Client: A phenylalanine is the lone aromatic residue in a largely helical site on my target, ribonuclease VapC from Gammaproteobacteria. What does a nanobody need in order to bind there?

The target sequence is: MGYVKVTARVLFDTCVWIDFLRFPDGRAGDLLAEALEDDTALLCGAITTELLQGAKSSKENKQLDLIFSSIESLPCDESLWHEAGLVLQKLRQQGITVPLTDALIAVIAKKHHVDVVTLDKHFKYLPVKGWRNK

The starting nanobody is: DVQLQESGGGLVQAGGSLRLSCAASGSILSFLIVGWWRQAPGKEREFVARIIGPYIKTLADSVKGRFTISIDSAENTLALQMNRLKPEDTAVYYCFARGRGSYWGQGTQVTVSS

The two are predicted to dock like this:
Amino acid sequence: MGYVKVTARVLFDTCVWIDFLRFPDGRAGDLLAEALEDDTALLCGAITTELLQGAKSSKENKQLDLIFSSIESLPCDESLWHEAGLVLQKLRQQGITVPLTDALIAVIAKKHHVDVVTLDKHFKYLPVKGWRNK
Amino acid sequence: DVQLQESGGGLVQAGGSLRLSCAASGSILSFLIVGWWRQAPGKEREFVARIIGPYIKTLADSVKGRFTISIDSAENTLALQMNRLKPEDTAVYYCFARGRGSYWGQGTQVTVSS
Repeated sequence: MGYVKVTARVLFDTCVWIDFLRFPDGRAGDLLAEALEDDTALLCGAITTELLQGAKSSKENKQLDLIFSSIESLPCDESLWHEAGLVLQKLRQQGITVPLTDALIAVIAKKHHVDVVTLDKHFKYLPVKGWRNK
Repeated sequence: DVQLQESGGGLVQAGGSLRLSCAASGSILSFLIVGWWRQAPGKEREFVARIIGPYIKTLADSVKGRFTISIDSAENTLALQMNRLKPEDTAVYYCFARGRGSYWGQGTQVTVSS
């Protein structure tokens, strides 16, 4: 609490979580660590699924279990799935390919009025505010 | 509901060592983050060390190589081993835990005399 505080609730994209778990003092690691301390970090199903898909050891699974039990996960209902599909359809008509998971994260963040912190340049095409790790 | 109690502070000569402990009323391993912060007179509270998901240990640059953070699961305590203490380390040291909520201890005074 004697440092720059992340005061708004924030979804941290999968790439930020992976970077943090591998290099906690690196790019977005300080922002995520601060948000975890301040209870402003959020998850969603797209992020938890990608984290579980990438886990390779029982140690990593135990870390993820603790993270998932401690951090609020924002829901994704059928209307948000439909909205993500329309976003992807519109972008494809413009010649832009974005992963389904990025589109889901974006529409979830928009629905819940939260920002997304990401290292992924695809988020400039999505209907959500994003920023880069300093 | 969770209570944190620091112990092990005191007066020590520069170059000396101290070991701080933090007892938790709940399981220390059930917290996503446990750590130590400190506040010197007239200064803002500053980060010292933390453990995230009991495997990721991070220390402030000013204490790297001198301080070690650990969990004693058998005693259900968080520890901070402080070696080669300097007068600049003089502060109140606070235990911190983060799970579904955030919890702070009341602090323990560490005074390093020259």

Consultant: That residue is target F20, which shares the site with hydrophobic L66 and I67, acidic E37 and D39, and basic K59 and K62. None of these binders has been made or tested, so structures and outcomes alike are predictions. Numbering runs sequentially along each chain, not by an antibody scheme. Each mutant is built on the running best and compared with it.

Client: What happens to affinity when S102->D is introduced into the starting binder?

Consultant: Predicted affinity falls. Binder S102, in CDR3, only grazes target E37. An aspartate might be repelled by that glutamate, but the mutant cannot be placed reliably on the target, so this explanation is tentative. The serine stays.

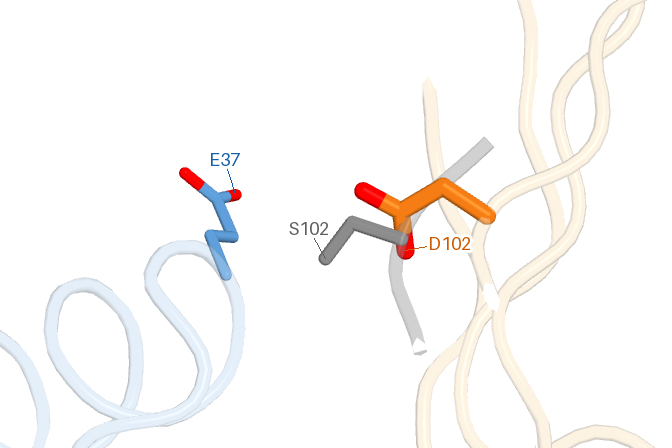
Binder S102->D beside target E37, with the old side chain gray, the new one orange and target residues blue. Each close-up shows one of several predicted models, with close polar atoms joined by dashes; the discussion ignores those that don't recur across predictions.

Client: Is the mutant with Y55->Q and R98->A an upgrade or a downgrade?

Consultant: Neither; it is predicted to be a sideways move. In CDR2, Y55 rests against target K59 and Q63, while glutamine keeps only K59. In CDR3, alanine gives up R98's salt bridge to target D39 and its hydrogen bond to the backbone of target L36. The contacts don't explain why these losses are tolerated. Neither replacement is kept.

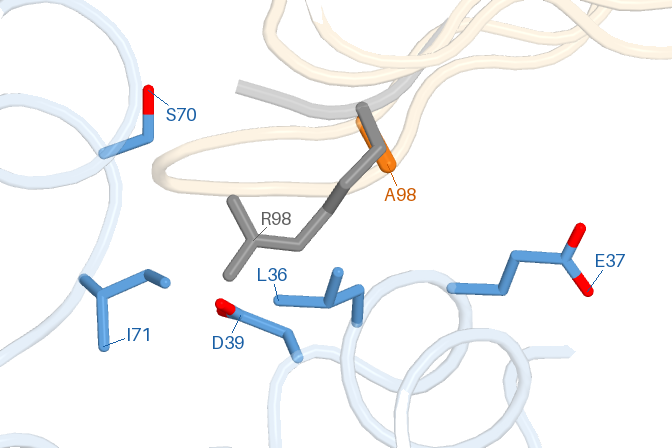
Binder R98->A with target L36, E37 and D39.

Client: Does R98->K make the binder stick better?

Consultant: Yes, it improves predicted binding. Lysine preserves the salt bridge to target D39, leaves target E37, and hydrogen-bonds to the target backbone at S70 instead of L36. The shorter cation may fit more comfortably here. The mutant with K98 becomes the running best.

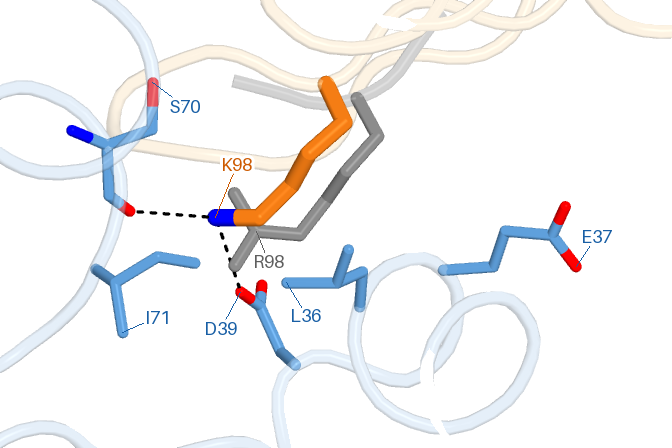
Binder R98->K with target L36, E37, D39 and S70.

Client: In what direction, if any, would R50->K move binding?

Consultant: Downward, by prediction. Binder R50 in CDR2 lies against target E37 and forms a salt bridge with it. Lysine does both too, so the contacts leave the drop unexplained. Arginine's broad guanidinium group may pair better with this carboxylate. R50 stays.

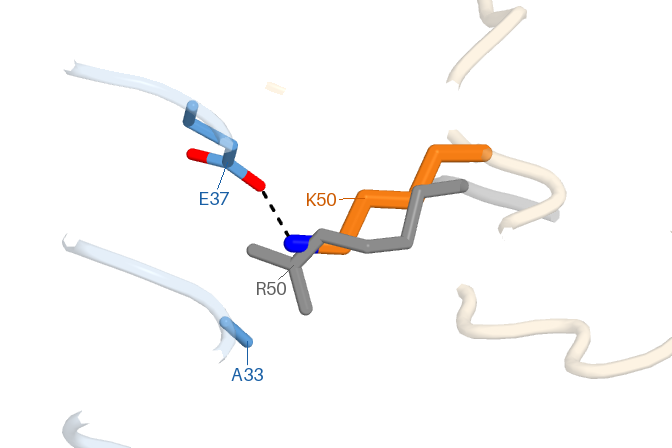
Binder R50->K with target A33 and E37.

Client: Do P54->L and Y55->D together make this a better binder?

Consultant: Yes, they are predicted to. In CDR2, P54 hardly reaches target L66, whereas leucine settles against both L66 and K62. Aspartate at 55 gives up the tyrosine's contact with target Q63 but adds a salt bridge to target K59. Added hydrophobic contact and charge pairing could both help, though their shares cannot be separated. Both replacements carry forward.

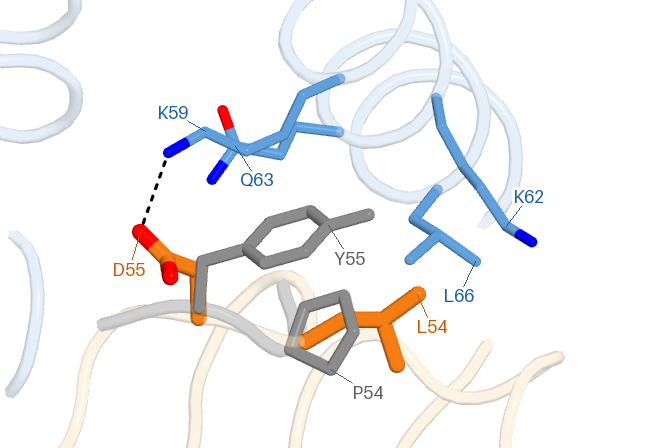
Binder P54->L and Y55->D with target K59, K62, Q63 and L66.

Client: Tell me whether the G53->L mutant gains or loses affinity.

Consultant: It gains predicted affinity. This CDR2 glycine offers only a backbone hydrogen bond to target Q63. Leucine keeps the bond and nestles among target F20, Q63, L66 and I67. Binder L32 loses target L66 and I71, and binder I56 loses target L21, but filling a mostly hydrophobic hollow apparently outweighs that. L53 joins the running best.

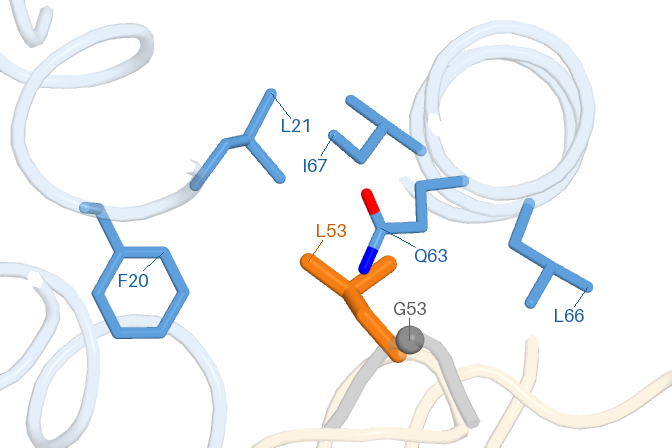
Binder G53->L with target F20, Q63, L66 and I67.

Client: What happens to affinity with S102->G?

Consultant: Computed affinity holds steady. Neither serine nor glycine at this CDR3 position makes a lasting contact with the target, so removing the side chain probably costs the interface nothing. The running best keeps S102.

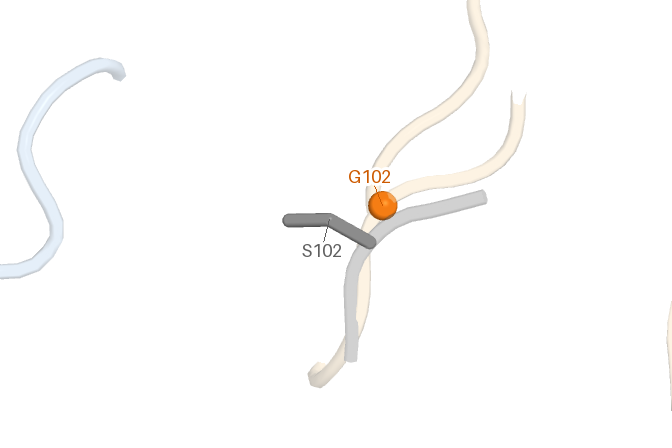
Binder S102->G, with no target residue near enough to be drawn.

Client: Is L53->W an upgrade or a downgrade?

Consultant: A large predicted downgrade. Tryptophan still meets target F20, Q63 and I67 and reaches L21, but loses L66 and the backbone hydrogen bond to Q63. Its binder neighbours also lose packing: L54 against target K62, D55 against target K59, and I56 against target F20. Binder K98 picks up a hydrogen bond to the backbone of target S70, evidently too little to compensate. The bulky ring seems to unseat CDR2, and L53 stays.

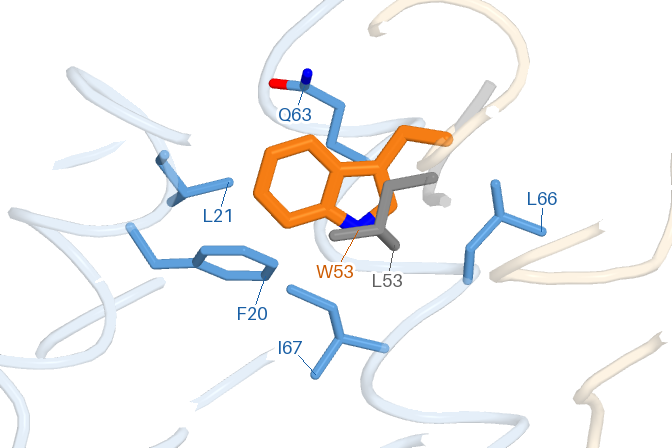
Binder L53->W with target F20, L21, Q63, L66 and I67.

Client: Does combining G99->D with S102->G make the binder stick better?

Consultant: No, modelled binding stays roughly where it was. In CDR3, position 99 only brushes target S70 as either residue, and position 102 still has no stable partner. Binder R100 comes to rest against target S70, with no evident net benefit. The pair is not adopted.

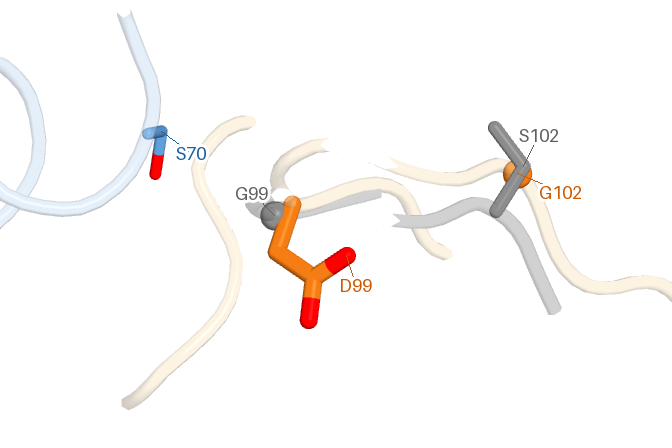
Binder G99->D and S102->G with target S70.

Client: Which way, if any, would D55->I move binding?

Consultant: Sharply downward, in the prediction. The salt bridge to target K59 disappears, and isoleucine merely skims K59 and Q63. Binder I52 also loses target F20, and binder L54 loses target K62. A branched, nonpolar side chain seems ill suited to these polar neighbours and may disturb the whole loop. D55 stays.

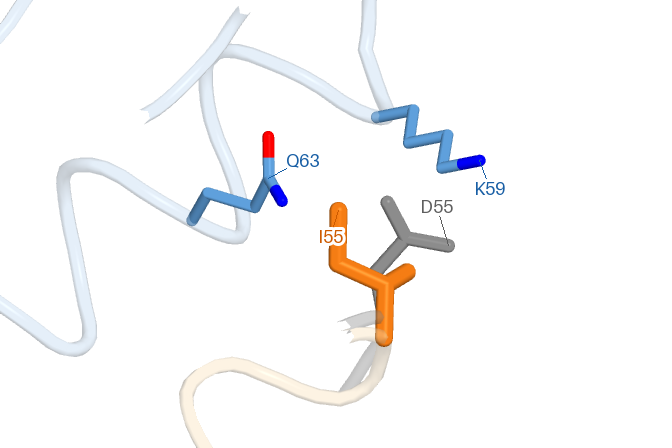
Binder D55->I with target K59 and Q63.

Client: Do D55->Y and T58->K make this a better binder?

Consultant: No, it is predicted to be about the same. Tyrosine trades the salt bridge to target K59 for a hydrogen bond to the backbone of target L21. Position 58, also in CDR2, has no lasting contact either way. Binder L32 gains target I71, while binder R50 loses its packing against target E37, and binder L53 loses target F20 and its hydrogen bond to Q63. Another polar contact may be able to stand in for the salt bridge, though K58 could be compensating. The running best is unchanged.

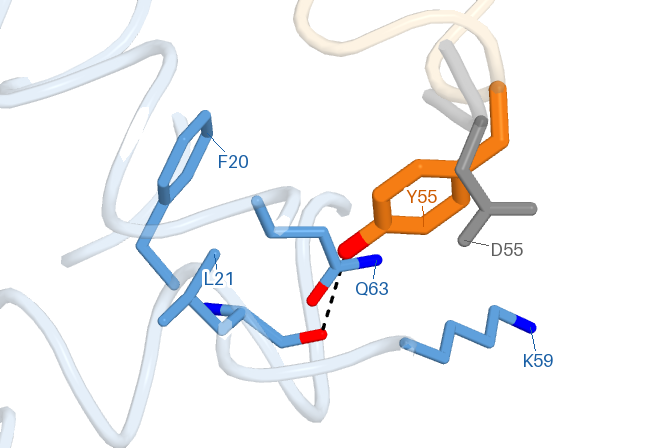
Binder D55->Y with target F20, L21, K59 and Q63.

Client: Tell me whether the mutant with S30->D and L53->F gains or loses affinity.

Consultant: It is expected to lose affinity. In CDR1, S30 only grazes target L66, while aspartate forms a salt bridge with target K62. Phenylalanine at 53 extends to target W17, L21 and L36, but loses the backbone hydrogen bond to Q63 and cedes target L66 to binder L32. The resemblance to tryptophan suggests that the ring is the problem, although the pair does not isolate it. Neither replacement is kept.

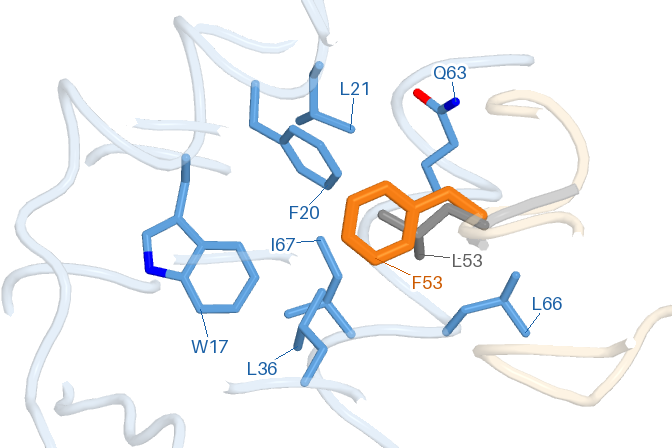
Binder L53->F with target W17, F20, L21, L36, Q63, L66 and I67.

Client: What happens to affinity when L29->I and R100->T go in together?

Consultant: Predicted affinity falls. In CDR1, either residue at 29 sits at the fringe of target K62 and L66. In CDR3, R100 lightly touches target S69, S70 and I71, and threonine only S69. Framework W37 of the binder gains contact with target E37. Losing arginine's reach or charge may matter, but such faint contacts don't settle the cause. Both replacements are dropped.

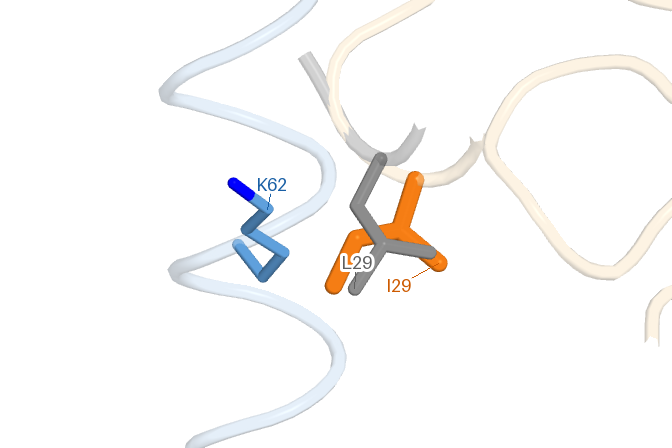
Binder L29->I with target K62.

Client: Is I52->S an upgrade or a downgrade?

Consultant: A severe downgrade in predicted binding. Binder I52, in CDR2, spans target F20 and A33, whereas serine reaches only F20. Target L66 also slips from binder L53 to binder L32. A small polar residue probably covers this nonpolar surface poorly and gives its neighbour less support. I52 stays.

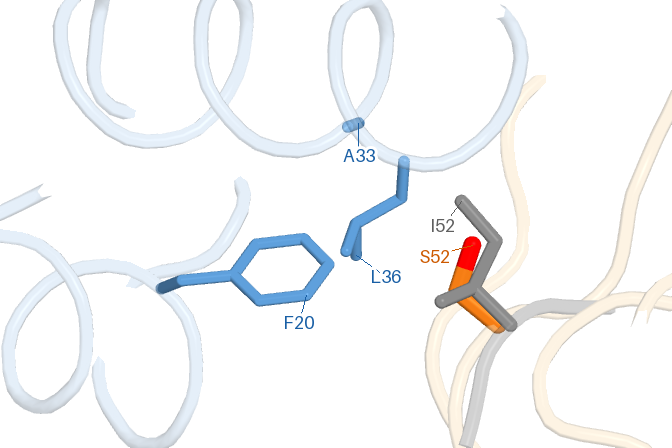
Binder I52->S with target F20, A33 and L36.

Client: Does T58->K with G99->D make the binder stick better?

Consultant: Yes, it improves computed binding, though the contacts don't show why. Position 58 has no persistent target partner before or after, and position 99 still just brushes target S70. Binder R100 gains packing against S70, and binder R50 loses packing against target E37 while retaining the salt bridge. Each replacement also appears in an earlier, neutral pair, so neither can take the credit alone. Both enter the running best.

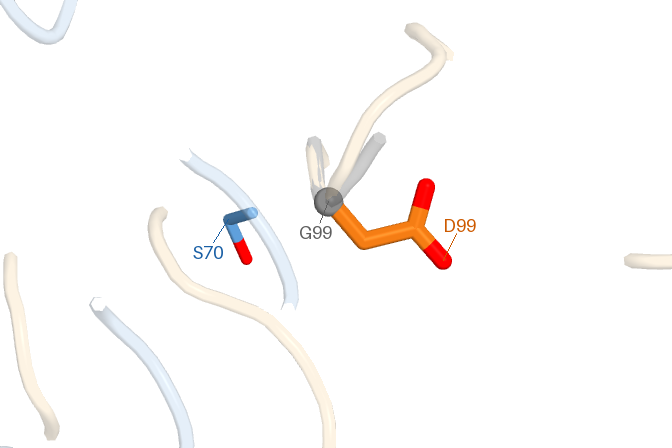
Binder G99->D with target S70.

Client: In what direction, if any, would L53->S move binding?

Consultant: Downward, as modelled. Serine stays against target Q63, keeps the backbone hydrogen bond and adds a bond to that residue's backbone, but it abandons target F20, L66 and I67. Binder L32 picks up target L66, I67 and I71, while binder L54 loses target K62. Extra hydrogen bonding apparently cannot replace leucine's hydrophobic bulk. L53 stays.

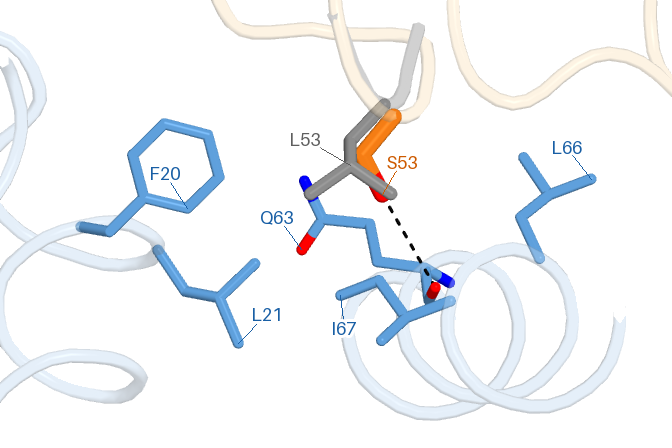
Binder L53->S with target F20, Q63, L66 and I67.

Client: Do F31->P and L32->T make this a better binder?

Consultant: No, a much worse one by prediction. In CDR1, position 31 skims target L66 as either residue, while threonine at 32 lies against L66 in place of leucine's contact with target S70. Binder L53 loses target F20 and binder L54 loses target K62, although binder I56 gains target L21 and binder K98 gains target E37. Proline's rigidity or the loss of hydrophobic bulk may disturb neighbouring CDR2, but the blame cannot be divided. Neither replacement is kept.

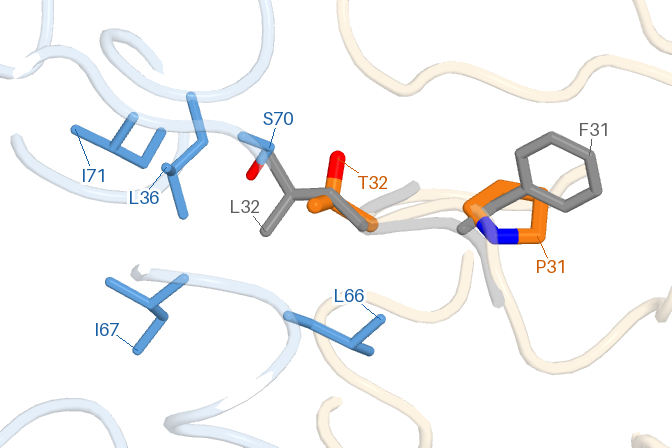
Binder F31->P and L32->T with target L66, I67, S70 and I71.

Client: Which design comes out best overall?

Consultant: The one carrying G53->L, P54->L, Y55->D, T58->K, R98->K and G99->D. It is predicted to bind far better than the starting nanobody, and its interface is modelled with confidence.

Its sequence is: DVQLQESGGGLVQAGGSLRLSCAASGSILSFLIVGWWRQAPGKEREFVARIILLDIKKLADSVKGRFTISIDSAENTLALQMNRLKPEDTAVYYCFAKDRGSYWGQGTQVTVSS

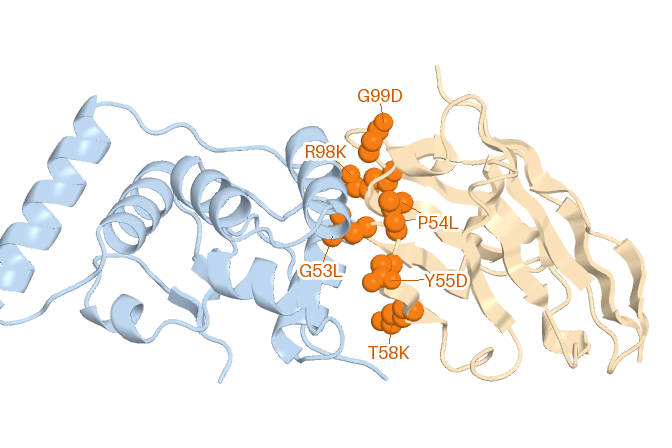
The whole final complex, with the target pale blue, the binder pale orange and side chains that differ from the start as orange spheres.

Client: So what does this target want from a binder?

Consultant: The predictions favor an aliphatic CDR2 gathered around target F20 and L66. Binder I52 covers target F20 and A33, binder L54 meets target K62 and L66, and binder I56 meets target F20 and P24. At binder position 53, leucine fares best of the residues tried, fitting among target F20, L66 and I67 while its backbone bonds to Q63. From CDR1, L32 adds contact with target S70, and I33 with target L36 and E37.

Around that core, they favor complementary charges: binder D55 for target K59, binder R50 for target E37, and binder K98 for target D39, with binder R100 bonding to the backbone of target S69. The preferred cation depends on the position, arginine at 50 and lysine at 98.

They disfavor serine at binder positions 52 and 53, tryptophan at 53, isoleucine at 55 and, with less structural certainty, aspartate at 102. Phenylalanine at 53, proline at 31 and threonine at 32 or 100 are suspect too, though each is seen only alongside another replacement. Above all, they favor keeping CDR2 seated, since every large predicted loss comes with some of its packing coming undone.